Interviewer: The target is a DUF6883 domain-containing protein from an unclassified Methylobacterium, possibly just one domain of it: MRIQGEKIVGYLLNPMHPKGGSKAKFLLRFGFTAGQPNILADALVDHYVSAPDVQMIFDAVGSRRIVCEGPIKGVDGREPWIRSVWLIEEDLYGRLLTVIPLPARRNASS

The starting design is a 90-residue minibinder: QDIIEELLRLIERIRRRIRRYRGRGRRRRRGYYEFEYPPSVFYARLLRAAREALRWALEGDEEGRRRARRLLREILRMEAEADAARRRRR

The predicted pose of the binder on its target:
């Protein structure tokens, strides 16, 4: 799995980003900081491995994506739900494309 | 053969892959804010998917078994491609 630090610092944790500002506000609220981007990167990988919902998507040009929905452990111990999207590259390392906040307990157990 | 037996064999095979590839990935890099994690992470995701398919097959009727077979085919396809890619890099 690969995560570009620029995606974390310049997008996911950048509240001034024109498209990602609300995502940044969401993630910052749970204690992630741009000063320690590795903490979010580790949390995203743990979310990827443990997410209860997984979907594999193939587009018309053969691009392969994995979509994971599940909790991410925040620095403060809370576990908000997110959707993560990963592009499967030729060496089968997934590269993070985006993170989307989900409403709490929308995918609640039962 | 039975979908449950296929899934149990797959789960054991993936568990061996996780043990085999533990600590063989590249180290994390911070120079360009780039983080890379070992191949066992990929196989751990496949294991969770295989366990989910097994749960559907065990809990479901005909629909659950159909869902499990679809997911099983996708897992087998990804496993085969990953094994081929790992062999080329080795």
């Amino acid at each position: 799995m690969r995560i570009q630090g620029e995606k974390i610092v310049g997008y996911l944790l950048n509240p001034m980003h024109p498209k990602g500002g609300s995502k940044a506000k969401f993630l910052l609220r749970f204690g992630f900081t741009a000063g320690q981007p590795n903490i979010l990167a580790d949390a995203l990988v743990d979310h990827y491995v443990s997410a209860p919902d997984v979907q594999m998507i193939f587009d018309a040009v053969g691009s392969r994506r994995i979509v994971c929905e599940g909790p991410i452990k925040g620095v403060d111990g809370r576990e908000p739900w997110i959707r993560s999207v990963w592009l499967i590259e030729e060496d089968l390392y997934g590269r993070l494309l985006t993170v989307i906040p989900l409403p709490a307990r929308r995918n609640a157990s039962s | 053969q039975d979908i449950i037996e296929e899934l149990l064999r797959l789960i054991e095979r993936i568990r061996r892959r996780i043990r085999r590839y533990r600590g063989r990935g590249r180290r994390r890099r911070r120079g360009y804010y780039e983080f890379e994690y070992p191949p066992s992470v990929f196989y751990a995701r496949l294991l969770r998917a295989a366990r989910e398919a097994l749960r559907w097959a065990l809990e479901g009727d005909e629909e659950g078994r159909r869902r499990a077979r679809r997911l099983l085919r996708e897992i087998l396809r990804m496993e085969a491609e990953a094994d081929a890619a790992r062999r080329r890099r080795r």

Where do they meet?

Designer: A binder strand pairs with the target's first strand, around M1 and I3. The binder's second helix lies against target V45 to V54, and its third reaches target M56, R64 and I66. Every structure and binding outcome here is computed, and none is measured. Each mutant is compared with the baseline, the best design so far.

Interviewer: Is any binding penalty predicted for Y37R with E52R?

Designer: Yes, a penalty, and no reliable pose. Binder Y37 lies against target M1, A41 and V45 and hydrogen-bonds to D42, while E52 only grazes target P52. Losing the ring is the likelier cause, though the substitutions aren't separated.

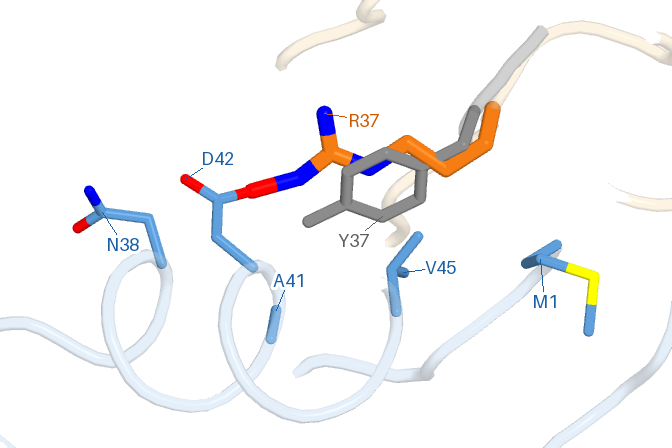
Y37R near target M1, D42 and V45, with the old side chain gray, the new one orange and target residues blue. Each close-up shows one of several predicted models, with close polar atoms joined by dashes; the text goes by what most predictions agree on, which may be fewer bonds.

Interviewer: Is the R28H, R45I mutant predicted to bind more tightly than the baseline?

Designer: No, about as tightly. Binder position 28 makes no lasting contact either way. Isoleucine gives up R45's hydrogen bonds to the backbone of target Y48 and A51, but still touches Y48 and V54 and adds I66. Nonpolar contact may offset the lost bonds.

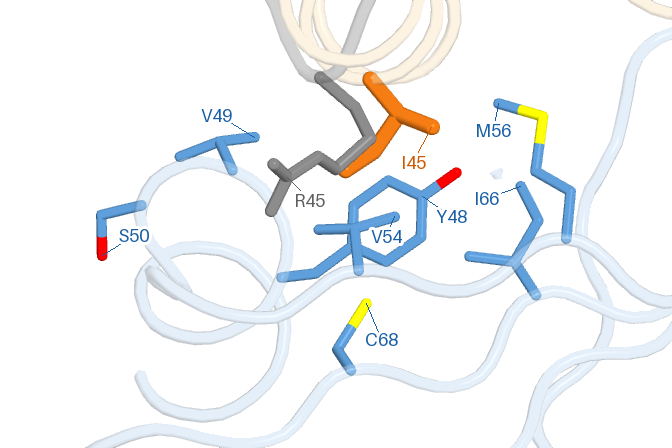
R45I beside target Y48, V54 and I66.

Interviewer: Choose one predicted label for E36K with L76E: beneficial, detrimental or neutral.

Designer: Beneficial, so this becomes the baseline. The contacts don't explain it. Binder E36 has a salt bridge with target R2 and touches Y93, whereas lysine puts a like charge near R2. Position 76 stays off the target.

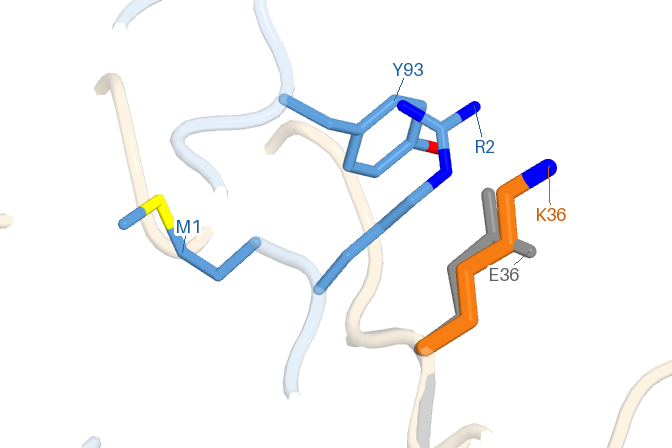
E36K beside target R2 and Y93.

Interviewer: Is the predicted effect of E34L and R48K on affinity positive, negative or null?

Designer: Negative. Leucine trades binder E34's salt bridge with target R2 for contact with R2 and Q4. Lysine still touches target S50 but lacks R48's hydrogen bond to its backbone. Either change could be responsible.

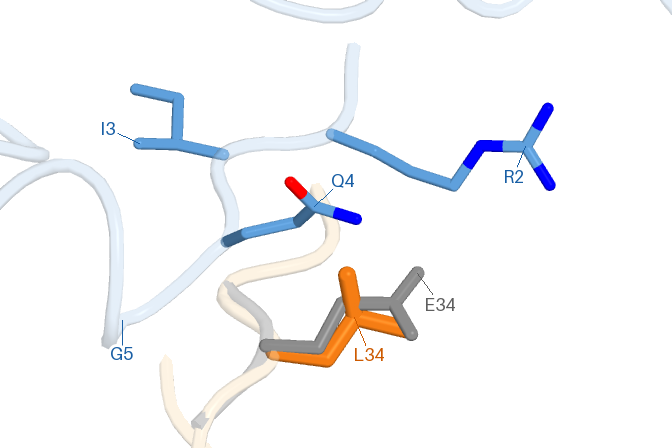
E34L beside target R2 and Q4.

Interviewer: Do F42I and R89H carry a predicted penalty?

Designer: They do, and the binder has no dependable placement. Binder F42 brushes target Y48 and L92, and R89 touches target D91. Isoleucine branches close to the backbone and may fit this helical site poorly, but such light contacts settle little.

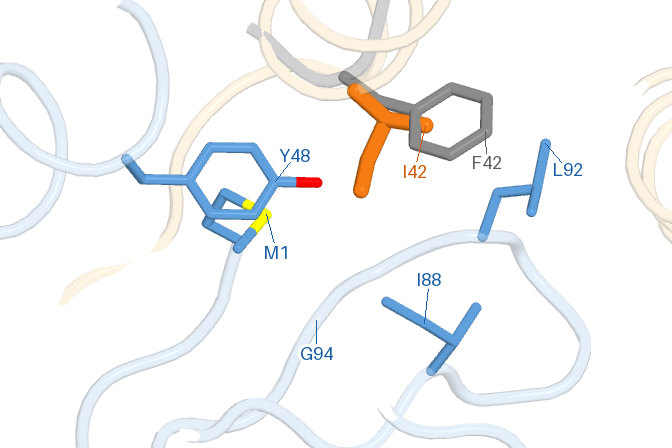
F42I near target Y48, I88 and L92.

Interviewer: With A44G and R88E, is binding expected to be tighter?

Designer: No, less tight. Binder A44 rests on target V49, which glycine hardly reaches, and position 88 has no stable contact. Binder E34 gains contact with target R2, but R45 loses its hydrogen bond to target Y48. Glycine may both remove a useful methyl group and loosen the helix.

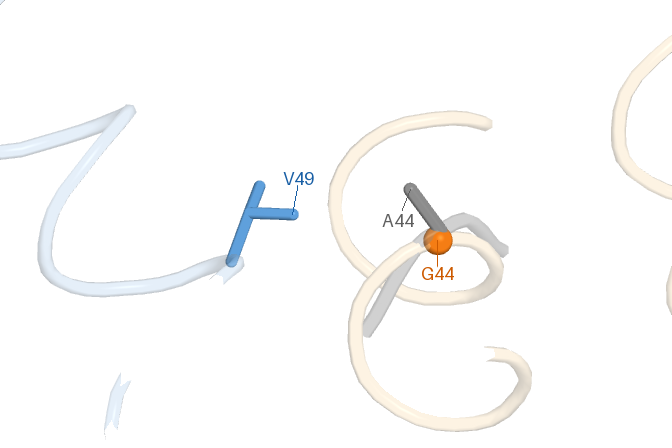
A44G opposite target V49.

Interviewer: Which label do the predictions give Y37H with D83Y?

Designer: Strongly detrimental, with no trustworthy pose. Binder D83 only skims target L92, so I suspect position 37. Histidine is aromatic, but probably too short to span target M1 and V45 and still reach D42 as tyrosine does.

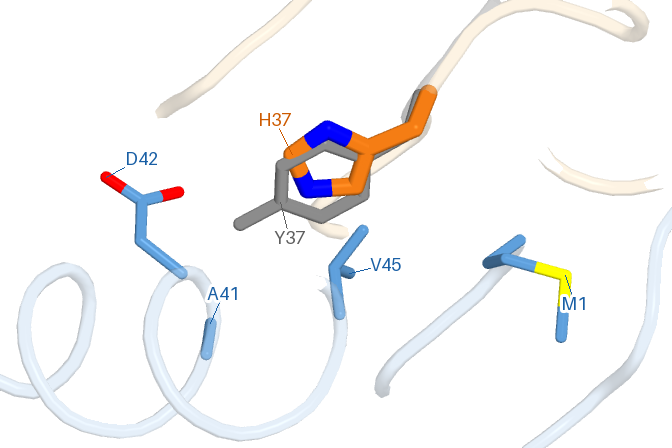
Y37H among target M1, D42 and V45.

Interviewer: What is the computed effect on affinity of F35Y with V41A?

Designer: Very negative, and the pose becomes uncertain. Binder F35 pairs its backbone with target I3 and sets its ring among G5, I8, P37, N38 and A41. Binder V41 covers target M1, V45 and Y48. Tyrosine adds a hydroxyl and alanine removes nonpolar bulk, and this pair alone can't say which matters.

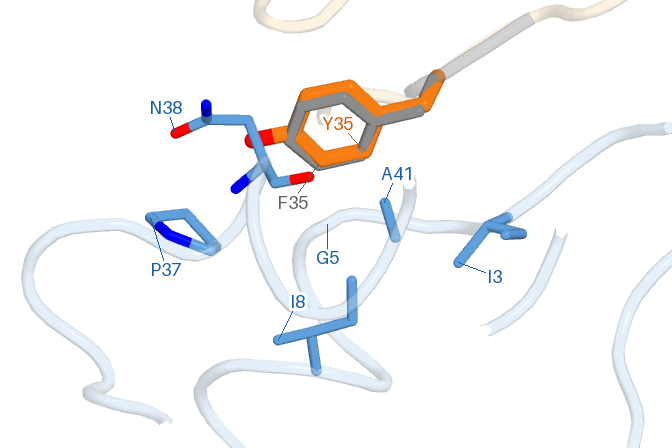
F35Y among target I3, I8, P37 and A41.

Interviewer: Any predicted penalty from V41F and R88H?

Designer: None, and no bonus either. Phenylalanine keeps valine's contact with target V45 and exchanges M1 and Y48 for V49. Position 88 remains off the target, and a few contacts appear elsewhere, including binder A85 with target E90. Position 41 seems to accept a larger hydrophobic group.

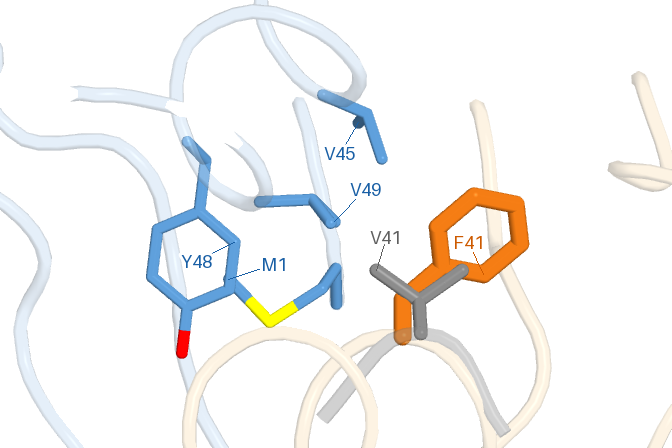
V41F near target M1, V45, Y48 and V49.

Interviewer: Does the Y37F, V41F mutant bind more tightly in the model?

Designer: No, far less tightly, without a credible pose. Since V41F is tolerated alongside R88H, suspicion falls on Y37F. It removes just the hydroxyl, suggesting that hydrogen bonding to target D42 matters, although two phenylalanines might also crowd each other.

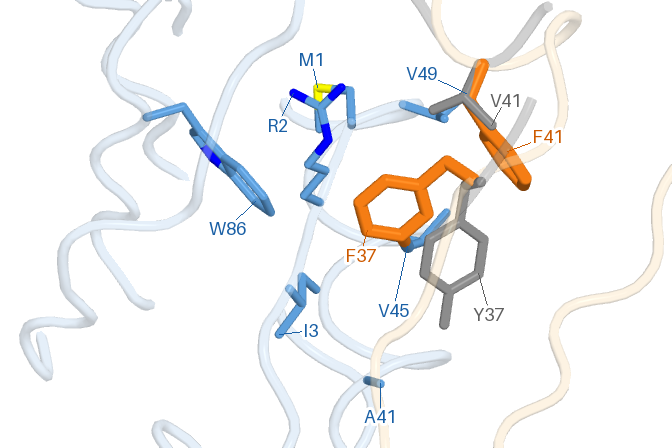
Y37F and V41F near target M1, A41, V45 and V49.

Interviewer: How would you label the prediction for E34Y with F35Y?

Designer: Strongly beneficial, and both join the baseline. Binder Y34 lies against target R2 in place of the salt bridge; aromatic rings often pair well with arginine. Y35 keeps the backbone bond to target I3 and nearly all of phenylalanine's neighbours. Binder R45 also gains target I66, while L46 and E74 gain M56. Neither substitution earns sole credit, but tyrosine evidently can fit at 35, which points to V41A in the earlier loss.

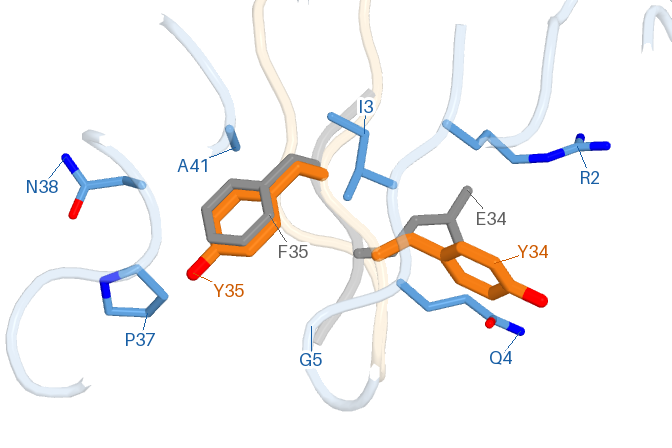
E34Y and F35Y beside target R2, I3, P37 and A41.

Interviewer: Is the modelled effect of F42E and E59R positive, negative or null?

Designer: Heavily negative, with no reliable docking. In this baseline, binder F42 sits against target I88 and L92, while E59 is off the interface. Pushing a charge against those hydrophobic side chains is the probable cost.

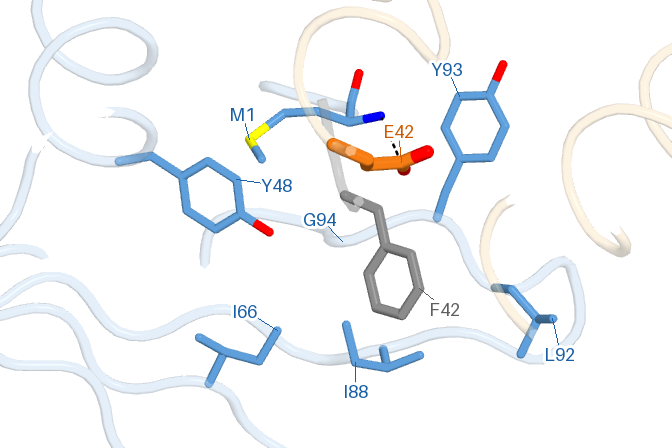
F42E near target I88 and L92.

Interviewer: Is there a predicted penalty for M78E with E81M?

Designer: A large one, and the pose is unresolved. Binder M78 nestles among target M56, F58, R64, I66 and I88, while E81 touches F58 and forms a salt bridge with R64. The swap probably puts charge in a mostly greasy patch while removing a well-placed ion pair.

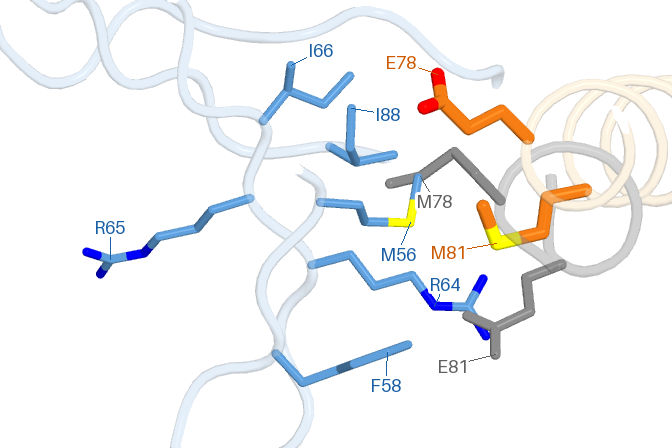
M78E and E81M near target M56, F58, R64 and I66.

Interviewer: Should the F42L, E74D mutant bind more tightly, by prediction?

Designer: No, about equally. Leucine keeps target I88 but loses L92, and aspartate touches target M56 and F58 just as glutamate does. So position 42 apparently needn't be aromatic, though the isoleucine mutant hints that shape counts.

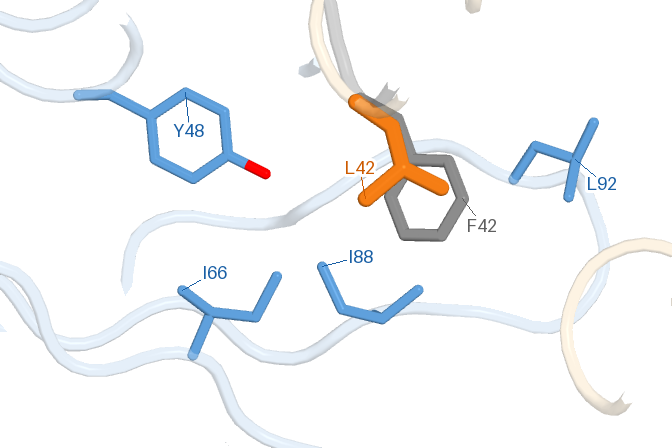
F42L near target I88 and L92.

Interviewer: Beneficial, detrimental or neutral: what is predicted for Y35S with R77I?

Designer: Severely detrimental, with no convincing pose. Serine can't fill the space binder Y35 occupies among target I8, P37 and A41, which plausibly unsettles the strand. Binder R77's contact with target F58 may contribute too.

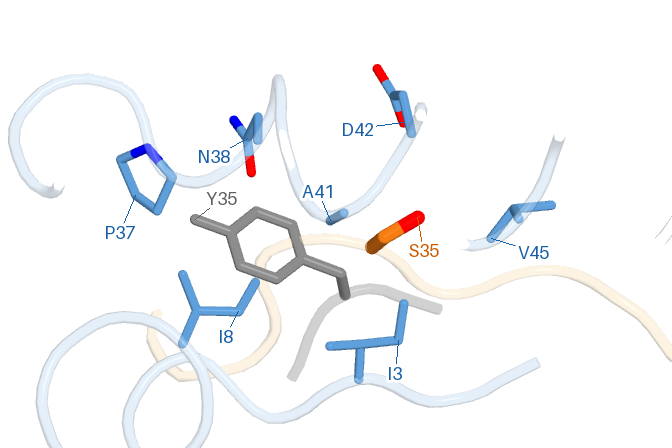
Y35S among target I3, I8, P37 and A41.

Interviewer: What effect on affinity is expected from P39S and R45Q?

Designer: A sharply negative one, and the placement is unreliable. Binder P39 touches target Y93, and R45 bonds to the target backbone while lying along Y48, V54 and I66. Given that isoleucine is tolerated at 45, glutamine may offer neither arginine's reach nor enough nonpolar surface. Losing proline's rigidity could equally be responsible.

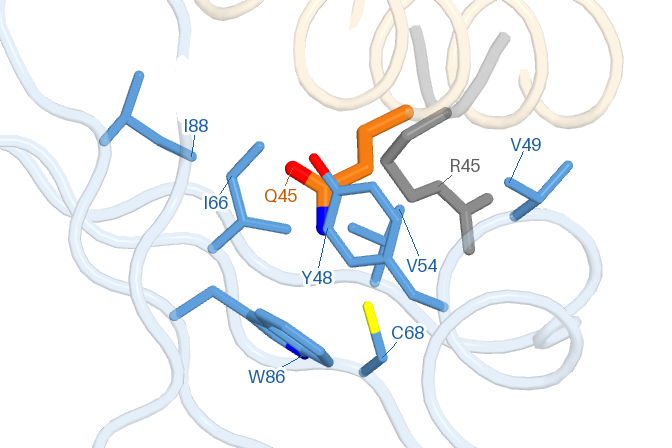
R45Q, laid onto the earlier design's pose, near target Y48, V54 and I66.

Interviewer: Any computed penalty from E52I and E74D?

Designer: None; it's a bonus, and the baseline takes both. Binder E52 has no persistent contact, whereas isoleucine meets target P52, a suitably nonpolar partner. D74 retains target M56 and F58. Since E74D with F42L is neutral, E52I is the likelier source, though it isn't tested alone.

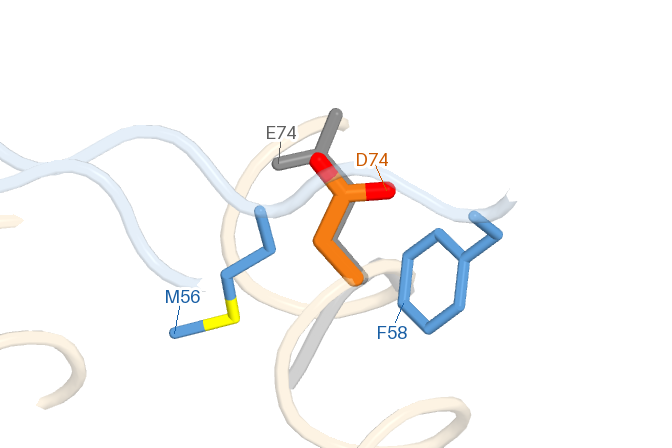
E74D beside target M56 and F58.

Interviewer: Is tighter binding predicted with M78L and R86F?

Designer: No, weaker. Leucine keeps most of methionine's partners but misses target I88. Phenylalanine retains R86's contact with target L92 and adds Y93. Elsewhere, binder K36 shifts from target R2 to Y93, L46 loses target M56, and E81 loses target F58. Methionine's length and flexibility may suit this patch better, though R86F could share the blame.

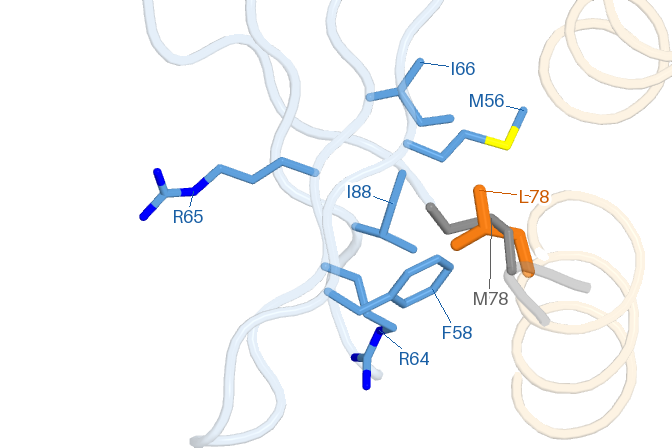
M78L among target M56, F58, I66 and I88.

Interviewer: Which design comes out best overall?

Designer: The one carrying E34Y, F35Y, E36K, E52I, E74D and L76E. It is predicted to bind far better than the start, with a confidently modelled interface: QDIIEELLRLIERIRRRIRRYRGRGRRRRRGYYYYKYPPSVFYARLLRAARIALRWALEGDEEGRRRARRLLRDIERMEAEADAARRRRR

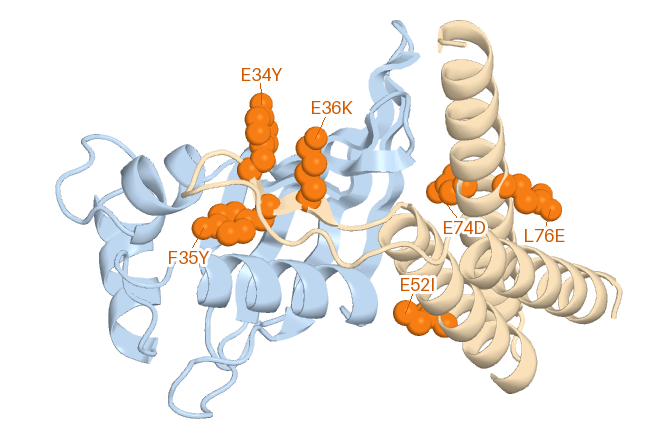
The whole final complex, with the target pale blue, the binder pale orange and side chains that differ from the start as orange spheres.

Interviewer: What does this target want from a binder?

Designer: The predictions favor a strand paired with target M1 and I3, carrying tyrosines at binder positions 34, 35 and 37. The first lies on target R2, the second fills the space by I8 and P37, and the third hydrogen-bonds to D42. Salt bridges to R2 appear dispensable.

On the binder's second helix, they favor valine or phenylalanine at 41, phenylalanine or leucine at 42, alanine at 44, arginine or isoleucine at 45, and isoleucine at 52. P39 and R48 look worth keeping. On the third, they favor methionine at 78 against the patch around target M56 and I66, with glutamate at 81 near R64.

Because the substitutions come in pairs, the warnings are inferences: avoid replacing Y37, shrinking 35 or 41, putting glycine at 44, or introducing charge at 42 or 78.